# Residue replacements in a nanobody designed against a glyoxalase superfamily protein

The target was a glyoxalase superfamily protein from Pseudomonas veronii.

Target sequence: MTTIETLKSQAKRLRTHLSANNIPLSHSQTLEAVAVMHGHRDWNTVSAMSKVAALQQEREPLMVYVTPDTSADELRGDVENLLRRAPMVIRFRLDTRITFEQARFARSVATEVEHVGVKVEFDSPL

Starting nanobody (VHH) binder, numbered sequentially along the chain: EVQLVESGGGVVQPGGSLRLSCVASRIDISLYQMAWYRQTPGNQRDWLATIGIDGYTSYADSVKGRFTVSRDNAKNTVYLQMNSLRPEDTALYYCRDKYYGYWGQGTLVTVSS

Modelled complex:
Amino acid sequence: MTTIETLKSQAKRLRTHLSANNIPLSHSQTLEAVAVMHGHRDWNTVSAMSKVAALQQEREPLMVYVTPDTSADELRGDVENLLRRAPMVIRFRLDTRITFEQARFARSVATEVEHVGVKVEFDSPL
Amino acid sequence: EVQLVESGGGVVQPGGSLRLSCVASRIDISLYQMAWYRQTPGNQRDWLATIGIDGYTSYADSVKGRFTVSRDNAKNTVYLQMNSLRPEDTALYYCRDKYYGYWGQGTLVTVSS
């Protein structure tokens, strides 16, 4: 998900509501309103920031962090959330303190990720 | 230095509600998954909920339907709305970023009559 897509969705819902109550705004006016509501100067600023955020994501890979506190359900949820972004790569970081069973489960989840066409990289422990 | 500060804990009766906040500094949470955990003395931290980068959420079975995680990226804040609280929800509640692994210091929730 990008922040800009969330704001576009908010603008669509806002415009629908306002139109139903006989307060018509153009699509452009609604985007500007949502931008201001979130503290941005205008929609062009939102668009520019979204572009910068996307470039930052390309430099910092999407990562799943597995620690002794990580449950199986948590790990699956984390991975599923990242897959919604259609990534090319997901990096798994395994804490050195995890059990053998946790590591084995993490590798099994990584295999499922590869089956849907996403590359998996394992990060070195700190 | 990255900091996560939880707040909103307190004493509440069974069936009550609380809203916890986690304010982050020196980390832009819009780029990362964020999660809530809780801990009772002598036990490991239990995962409760994760909110993804795109706003999708996941929950532990023990809290599904009662707890809701949300985020406000403009305020760099994650929330946990806790409804229908039970005595077994009494714990120290932590937020955590899921990329670097920073923890907050926790906020205490006590559910008792």
């Amino acid at each position: 998900m990008t922040t800009i897509e969330t704001l576009k969705s908010q603008a669509k819902r806002l415009r629908t509501h306002l139109s139903a109550n006989n307060i018509p705004l153009s699509h452009s006016q609604t985007l500007e309103a949502v931008a201001v509501m979130h503290g941005h100067r205008d929609w062009n600023t939102v668009s520019a920031m979204s572009k910068v955020a996307a470039l930052q994501q390309e430099r910092e890979p999407l990562m799943v962090y597995v620690t002794p506190d990580t449950s199986a359900d948590e790990l699956r949820g984390d991975v599923e959330n990242l897959l919604r972004r259609a990534p090319m790569v997901i990096r798994f970081r395994l804490d050195t303190r995890i059990t053998f069973e946790q590591a084995r489960f993490a590798r099994s989840v990584a295999t499922e990720v590869e089956h849907v066409g996403v590359k998996v990289e394992f990060d070195s422990p700190l | 230095e990255v900091q996560l500060v939880e707040s909103g804990g307190g004493v509440v009766q069974p069936g009550g509600s609380l809203r916890l906040s986690c304010v982050a500094s020196r980390i832009d949470i819009s780029l990362y998954q964020m999660a809530w955990y809780r801990q009772t003395p002598g036990n490991q931290r239990d995962w409760l909920a994760t909110i993804g980068i795109d706003g999708y959420t996941s929950y532990a079975d023990s809290v599904k339907g009662r707890f809701t995680v949300s985020r406000d990226n403009a305020k760099n804040t994650v929330y946990l709305q806790m409804n229908s609280l039970r005595p077994e929800d009494t714990a120290l509640y932590y937020c955590r970023d899921k990329y670097y692994g920073y923890w907050g210091q926790g906020t205490l929730v006590t559910v008792s009559s």

All structures and binding outcomes described here were computed, and none was measured.

1. With Gly52→Glu introduced into the binder's CDR2, predicted affinity fell. The replacement put an acidic side chain where there had been none, at some cost in backbone freedom. Neither the starting design nor the variant could be placed reliably on the target, so no contact explained the decline. The starting design remained the running best.

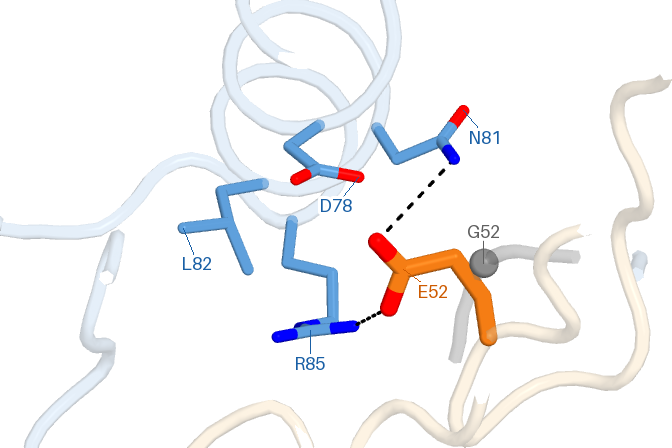
Gly52→Glu near target Asp78, Asn81, Leu82 and Arg85, with the old side chain in gray, the new one in orange and the target's residues in blue. Each close-up shows one of several predicted models, with close polar atoms joined by dashes; the discussion ignores those that don't recur across predictions.

2. The next variant carried Lys98→Arg in CDR3, and the predicted outcome was a decline in binding. Arginine kept the positive charge but spread it over a larger, flat group. The binding mode was still uncertain, leaving the cause unknown, and lysine was retained.

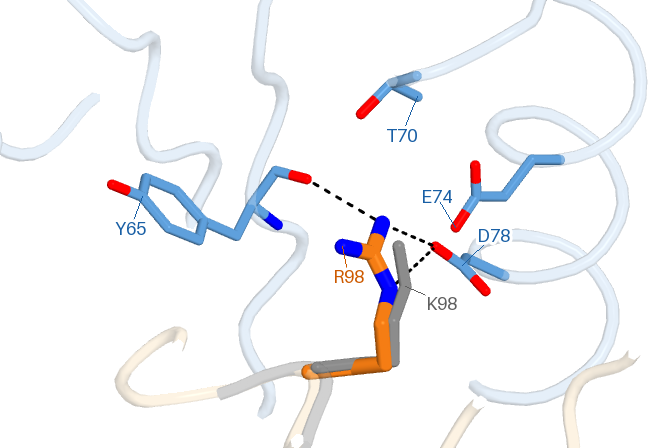
Lys98→Arg with target Tyr65, Thr70, Glu74 and Asp78.

3. With Gly52→Ser/Tyr99→Gln/Tyr100→His, modelled affinity stayed about where it was. CDR2 gained a small hydroxyl group, while two CDR3 tyrosines gave way to smaller polar residues. No dependable pose emerged, and the replacements were not carried forward.

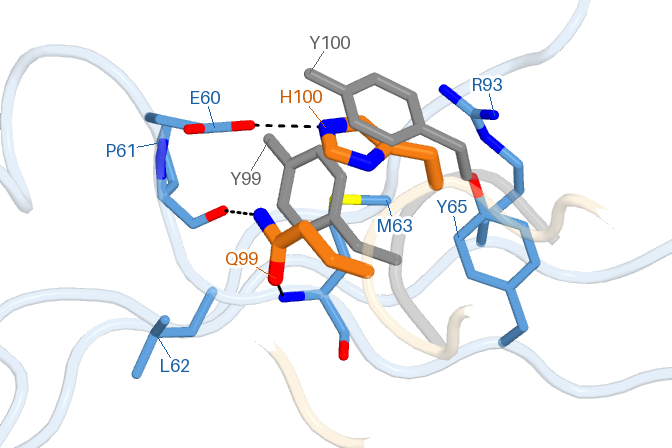
Tyr99→Gln and Tyr100→His with target residues including Met63, Tyr65 and Arg93.

4. For Tyr32→Lys/Tyr56→Glu/Lys98→Arg, the prediction was a loss of affinity. Charged side chains replaced aromatic rings in CDR1 and CDR2, alongside the arginine that had already fared poorly alone. Without a settled pose, the loss could not be divided among them. The running best was unchanged.

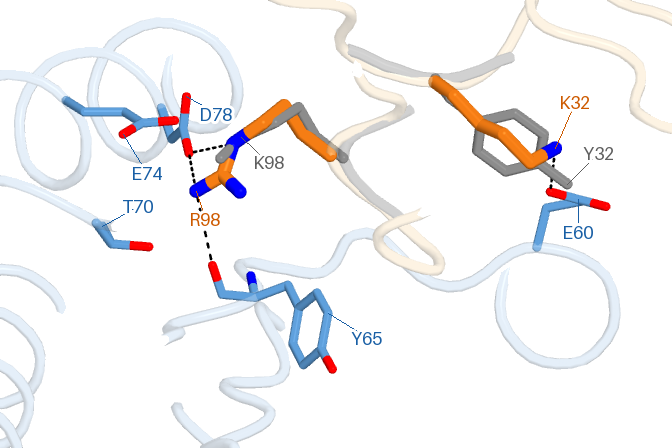
Lys98→Arg and Tyr32→Lys with target Glu60, Tyr65, Thr70, Glu74 and Asp78.

5. With Tyr56→Arg/Ser58→Thr/Tyr99→Phe introduced, computed affinity fell. CDR2 acquired a positive charge and a branched hydroxyl residue, and the ring at CDR3 position 99 lost its hydroxyl. The model gave no trustworthy contacts to account for the result, and the variant was set aside.

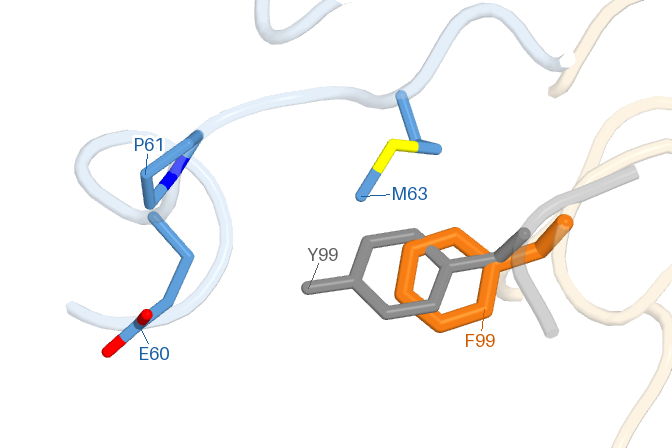
Tyr99→Phe with target Glu60, Pro61 and Met63.

6. The binder next received Ile53→Leu/Tyr99→Ile/Gly101→Asp, and the predicted outcome was weaker binding. The first replacement moved a side-chain branch in CDR2, while the others removed a ring from CDR3 and put an acid in place of its flexible glycine. The pose remained unresolved, and none was kept.

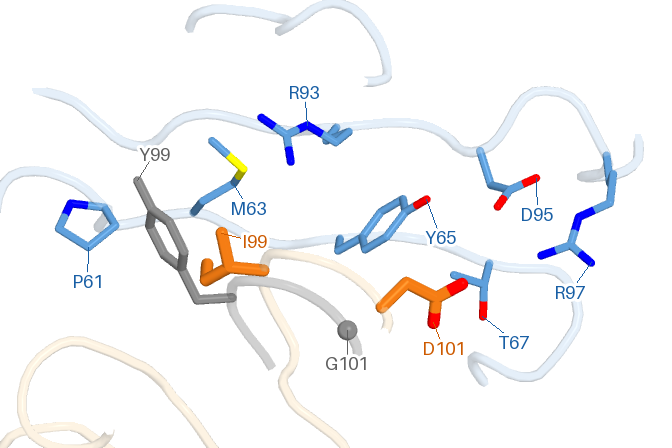
Tyr99→Ile and Gly101→Asp with target residues including Met63, Tyr65, Thr67 and Arg93.

7. With Thr50→Ala/Asp54→Glu/Tyr100→Glu, expected affinity dropped. CDR2 lost a hydroxyl and had its acid lengthened by one carbon, while CDR3 gained a negative charge. No reliable interface was available to explain the drop, and the starting design stood.

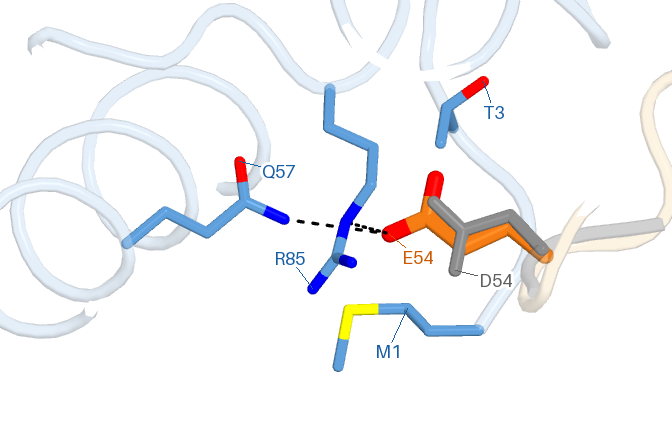
Asp54→Glu with target Met1, Thr3, Gln57 and Arg85, the old binder laid onto the new pose.

8. For Asp54→Phe, the prediction was a loss of affinity. A large hydrophobic ring thus appeared less suitable than a small acid at this CDR2 position, although the uncertain pose could not show why. Aspartate was retained.

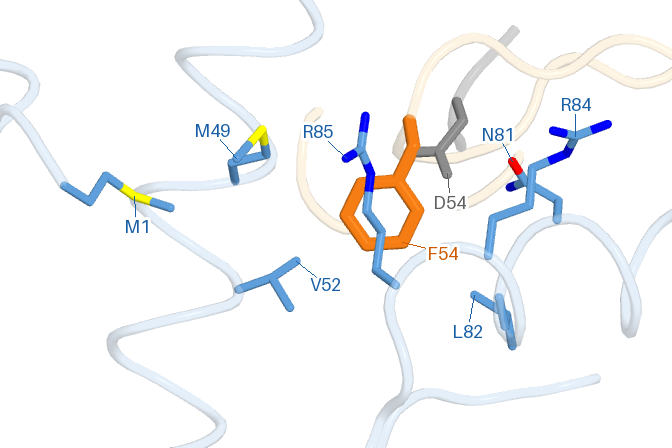
Asp54→Phe with target residues including Met49, Val52, Leu82 and Arg85.

9. With Tyr56→Asp/Lys98→Glu/Tyr99→Phe introduced, predicted affinity fell. The variant was markedly more acidic, with a new carboxylate in CDR2 and a charge reversal in CDR3. It too lacked a well-defined position on the target, so the cause stayed open and the variant was discarded.

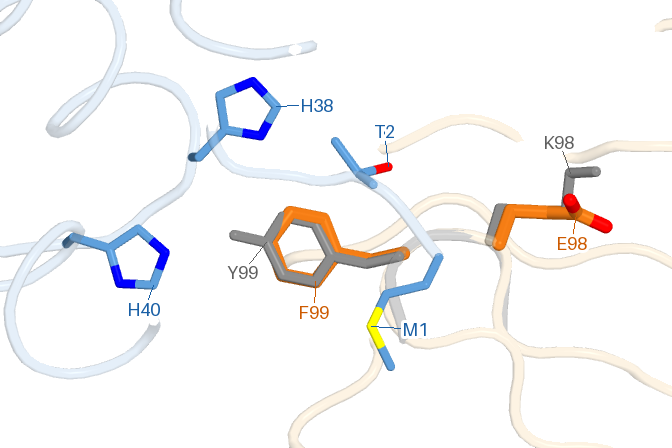
Tyr99→Phe and Lys98→Glu with target Met1, Thr2, His38 and His40, the old binder laid onto the new pose.

10. The next variant combined Gly52→Glu/Asp54→Glu/Tyr99→Arg, and the predicted outcome was a large improvement in binding. A well-defined pose appeared where there had been none. Both CDR2 glutamates formed salt bridges with Arg85 on a target helix, and Glu52 also rested against target Asn81. In CDR3, Arg99 lay against and hydrogen-bonded to Tyr65 on a target strand, despite the like charge of target Arg93 nearby.

   The long acidic side chains plausibly suited the basic Arg85. However, Glu52 alone had been unfavorable in variant 1, as had Glu54 with other partners in variant 7, and Arg99 was never tested alone. The gain therefore belonged to the combination, which became the running best.

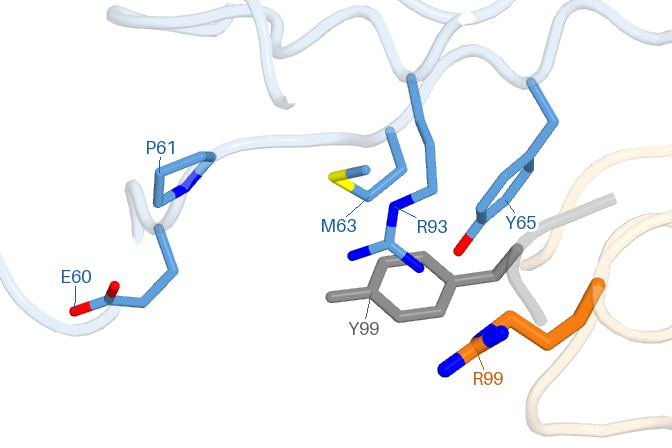
Tyr99→Arg with target Glu60, Pro61, Met63, Tyr65 and Arg93.

11. With Ile53→Val, modelled affinity stayed about level. This CDR2 residue only grazed target Arg85 both before and after losing a carbon, which probably explained the indifference. The running best kept isoleucine.

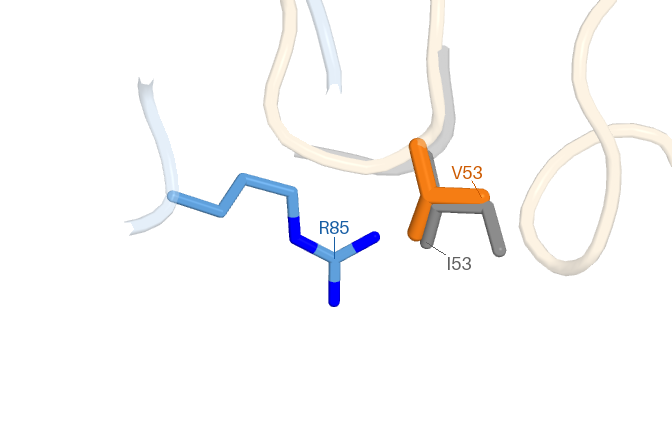
Ile53→Val with target Arg85.

12. For Tyr56→Val/Ser58→Met/Arg96→His, the prediction was a large loss of affinity. The pose was no longer reliable. In the running best, CDR2 Tyr56 had lain across target Asn81, Arg84 and Arg85 and hydrogen-bonded to the Arg84 backbone. Its neighbor Ser58 had sat against target Gly77 and hydrogen-bonded to Asn81, while CDR3 Arg96 had formed a salt bridge with target Asp69.

    Valine lacked the broad ring, methionine was bulkier and had no hydroxyl, and histidine was shorter and mostly uncharged. Any of these differences could have contributed, and all three replacements were rejected.

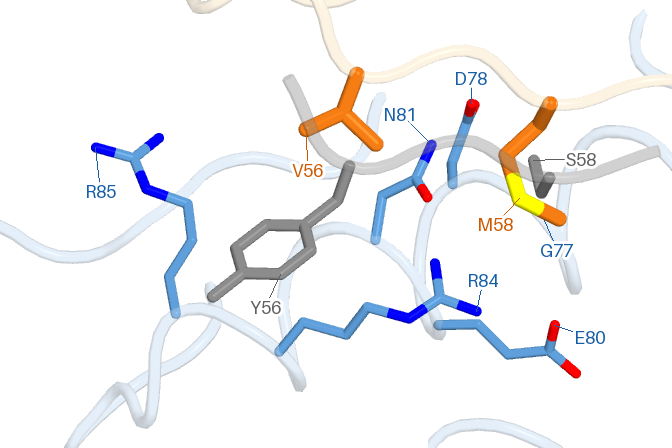
Ser58→Met and Tyr56→Val with target residues including Gly77, Asn81, Arg84 and Arg85.

13. With Thr50→Pro/Ser58→Ala/Lys98→Gln introduced, computed affinity fell sharply. Again the pose became uncertain. Binder Lys98 had formed salt bridges with target Glu74 and Asp78, which neutral glutamine could not reproduce, and alanine lacked the Ser58 hydroxyl available to bond with target Asn81. Binder Thr50 had only brushed target Asp78 and Asn81, but proline might have distorted the start of CDR2. The effects could not be separated, and variant 10 remained the running best.

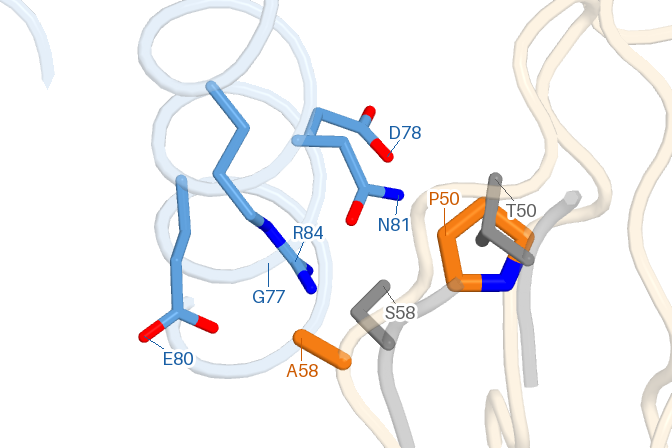
Ser58→Ala and Thr50→Pro with target residues including Gly77, Asp78 and Asn81, the variant laid onto the earlier design's pose.

14. The binder next received Ser30→Val/Arg96→Ser/Tyr100→His, and the predicted outcome was improved binding. Tyr100 had made no lasting contact, whereas His100 hydrogen-bonded to target Thr67 and nestled against the loop bearing Thr67, Asp69 and Thr70. A compact polar ring seemed to suit that polar surface, although histidine had brought no evident gain in variant 3. Ser96 gave up the salt bridge to target Asp69, and CDR1 position 30 had no consistent contact with either side chain.

    The pose also shifted. Binder Lys98 gained packing against target Tyr65 and Asp78, and framework Trp103 against target Asp69. Binder Glu52 lost its packing on target Arg85, while binder Tyr56 and Arg99 lost their hydrogen bonds to the target's Arg84 backbone and Tyr65, respectively. No single replacement could be credited, and all three entered the running best.

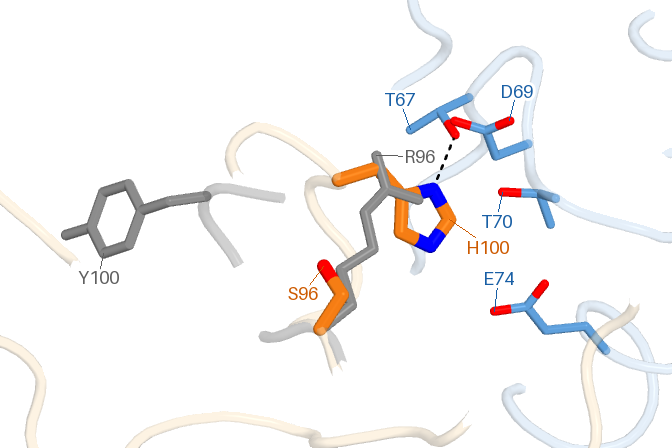
Tyr100→His and Arg96→Ser with target Thr67, Asp69, Thr70 and Glu74, the old binder laid onto the new pose.

15. With Ile53→Val, now made on variant 14, expected affinity rose. Isoleucine had only grazed target Arg85, whereas valine also lightly touched target Thr45 and Met49, and binder framework Asn73 came to rest on target Ala48. The smaller side chain perhaps let the binder settle closer to that helix in the shifted pose. Since the same replacement had been neutral in variant 11, its value seemed to depend on its surroundings. This variant became the running best.

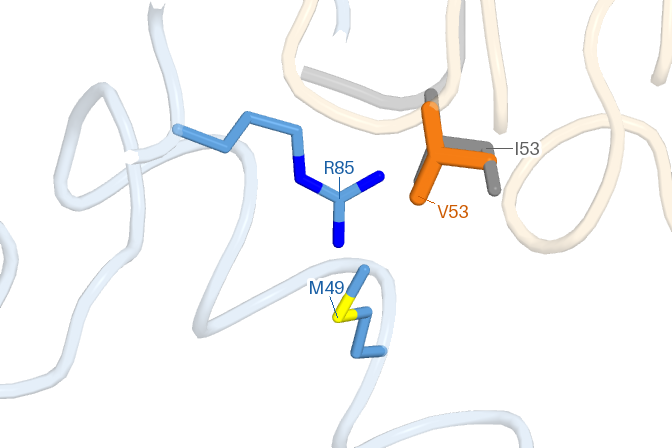
Ile53→Val with target Met49 and Arg85.

16. For Gly55→Pro, the prediction was a loss of affinity. The backbone of CDR2 Gly55 had hydrogen-bonded to Arg41 in a target loop, but proline made no persistent contact. Its ring restricts backbone geometry and removes the amide hydrogen, either of which might have broken that bond. In CDR1, Asp28 and Leu31 also lost their packing on target Val52, as did Val30 on target Ala48. New contacts of binder Gln33 with target Asp78, and of binder Glu52 with target Leu82, apparently did not compensate. Glycine was retained.

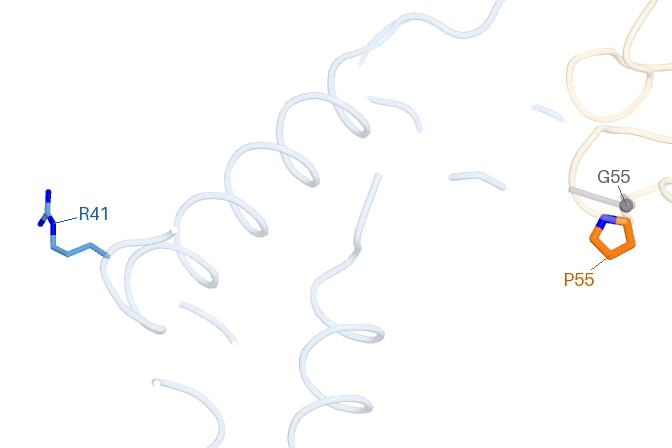
Gly55→Pro with target Arg41.

The best design overall was variant 15, which carried Ser30→Val/Gly52→Glu/Ile53→Val/Asp54→Glu/Arg96→Ser/Tyr99→Arg/Tyr100→His. It had a confidently modelled interface and was predicted to bind far better than the starting design.

Final sequence: EVQLVESGGGVVQPGGSLRLSCVASRIDIVLYQMAWYRQTPGNQRDWLATIEVEGYTSYADSVKGRFTVSRDNAKNTVYLQMNSLRPEDTALYYCSDKRHGYWGQGTLVTVSS

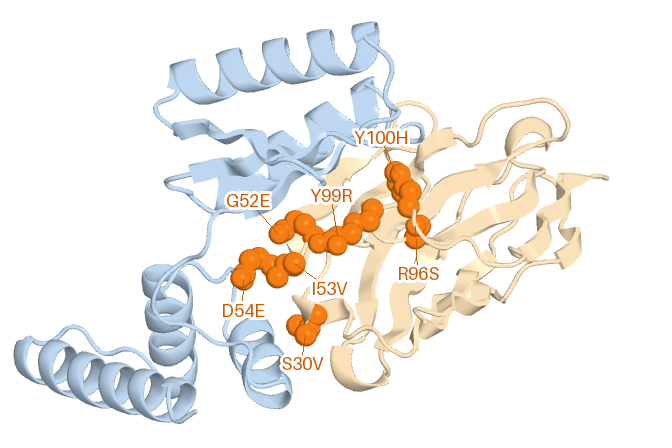
The whole final complex, with the target in pale blue, the binder in pale orange and the side chains that differ from the start as orange spheres.

The predictions favored a binder that matched both charged ends of the target helix running from Asp73 to Arg85. At the basic end, glutamates at binder positions 52 and 54 paired with target Arg85, and Glu54 also hydrogen-bonded to target His40 and the Arg41 backbone. At the acidic end, binder Lys98 paired with target Glu74 and Asp78, supported by framework Tyr37 and Trp47 against Glu74. Along the same helix, the favored residues were a broad aromatic at binder position 56, covering target Asn81, Arg84 and Arg85, and a small hydroxyl residue at 58, beside target Gly77 and Asn81.

Around this core, the best model placed binder Arg99 on target Tyr65 and His100 on the target's Thr67–Thr70 loop. Hydrophobic Val30 and Leu31 in CDR1 met target Ala48 and Val52, respectively. A small valine was favored at binder position 53 in the shifted pose, as was a flexible glycine at 55, whereas the salt bridge from Arg96 could be given up.

The predictions argued most directly against proline at binder position 55. They also disfavored every variant that replaced Tyr56, Ser58 or Lys98, although those replacements were mostly tested in groups, so the preferences remained inferences. Glu52 and Glu54 were favored only as a pair accompanied by Arg99.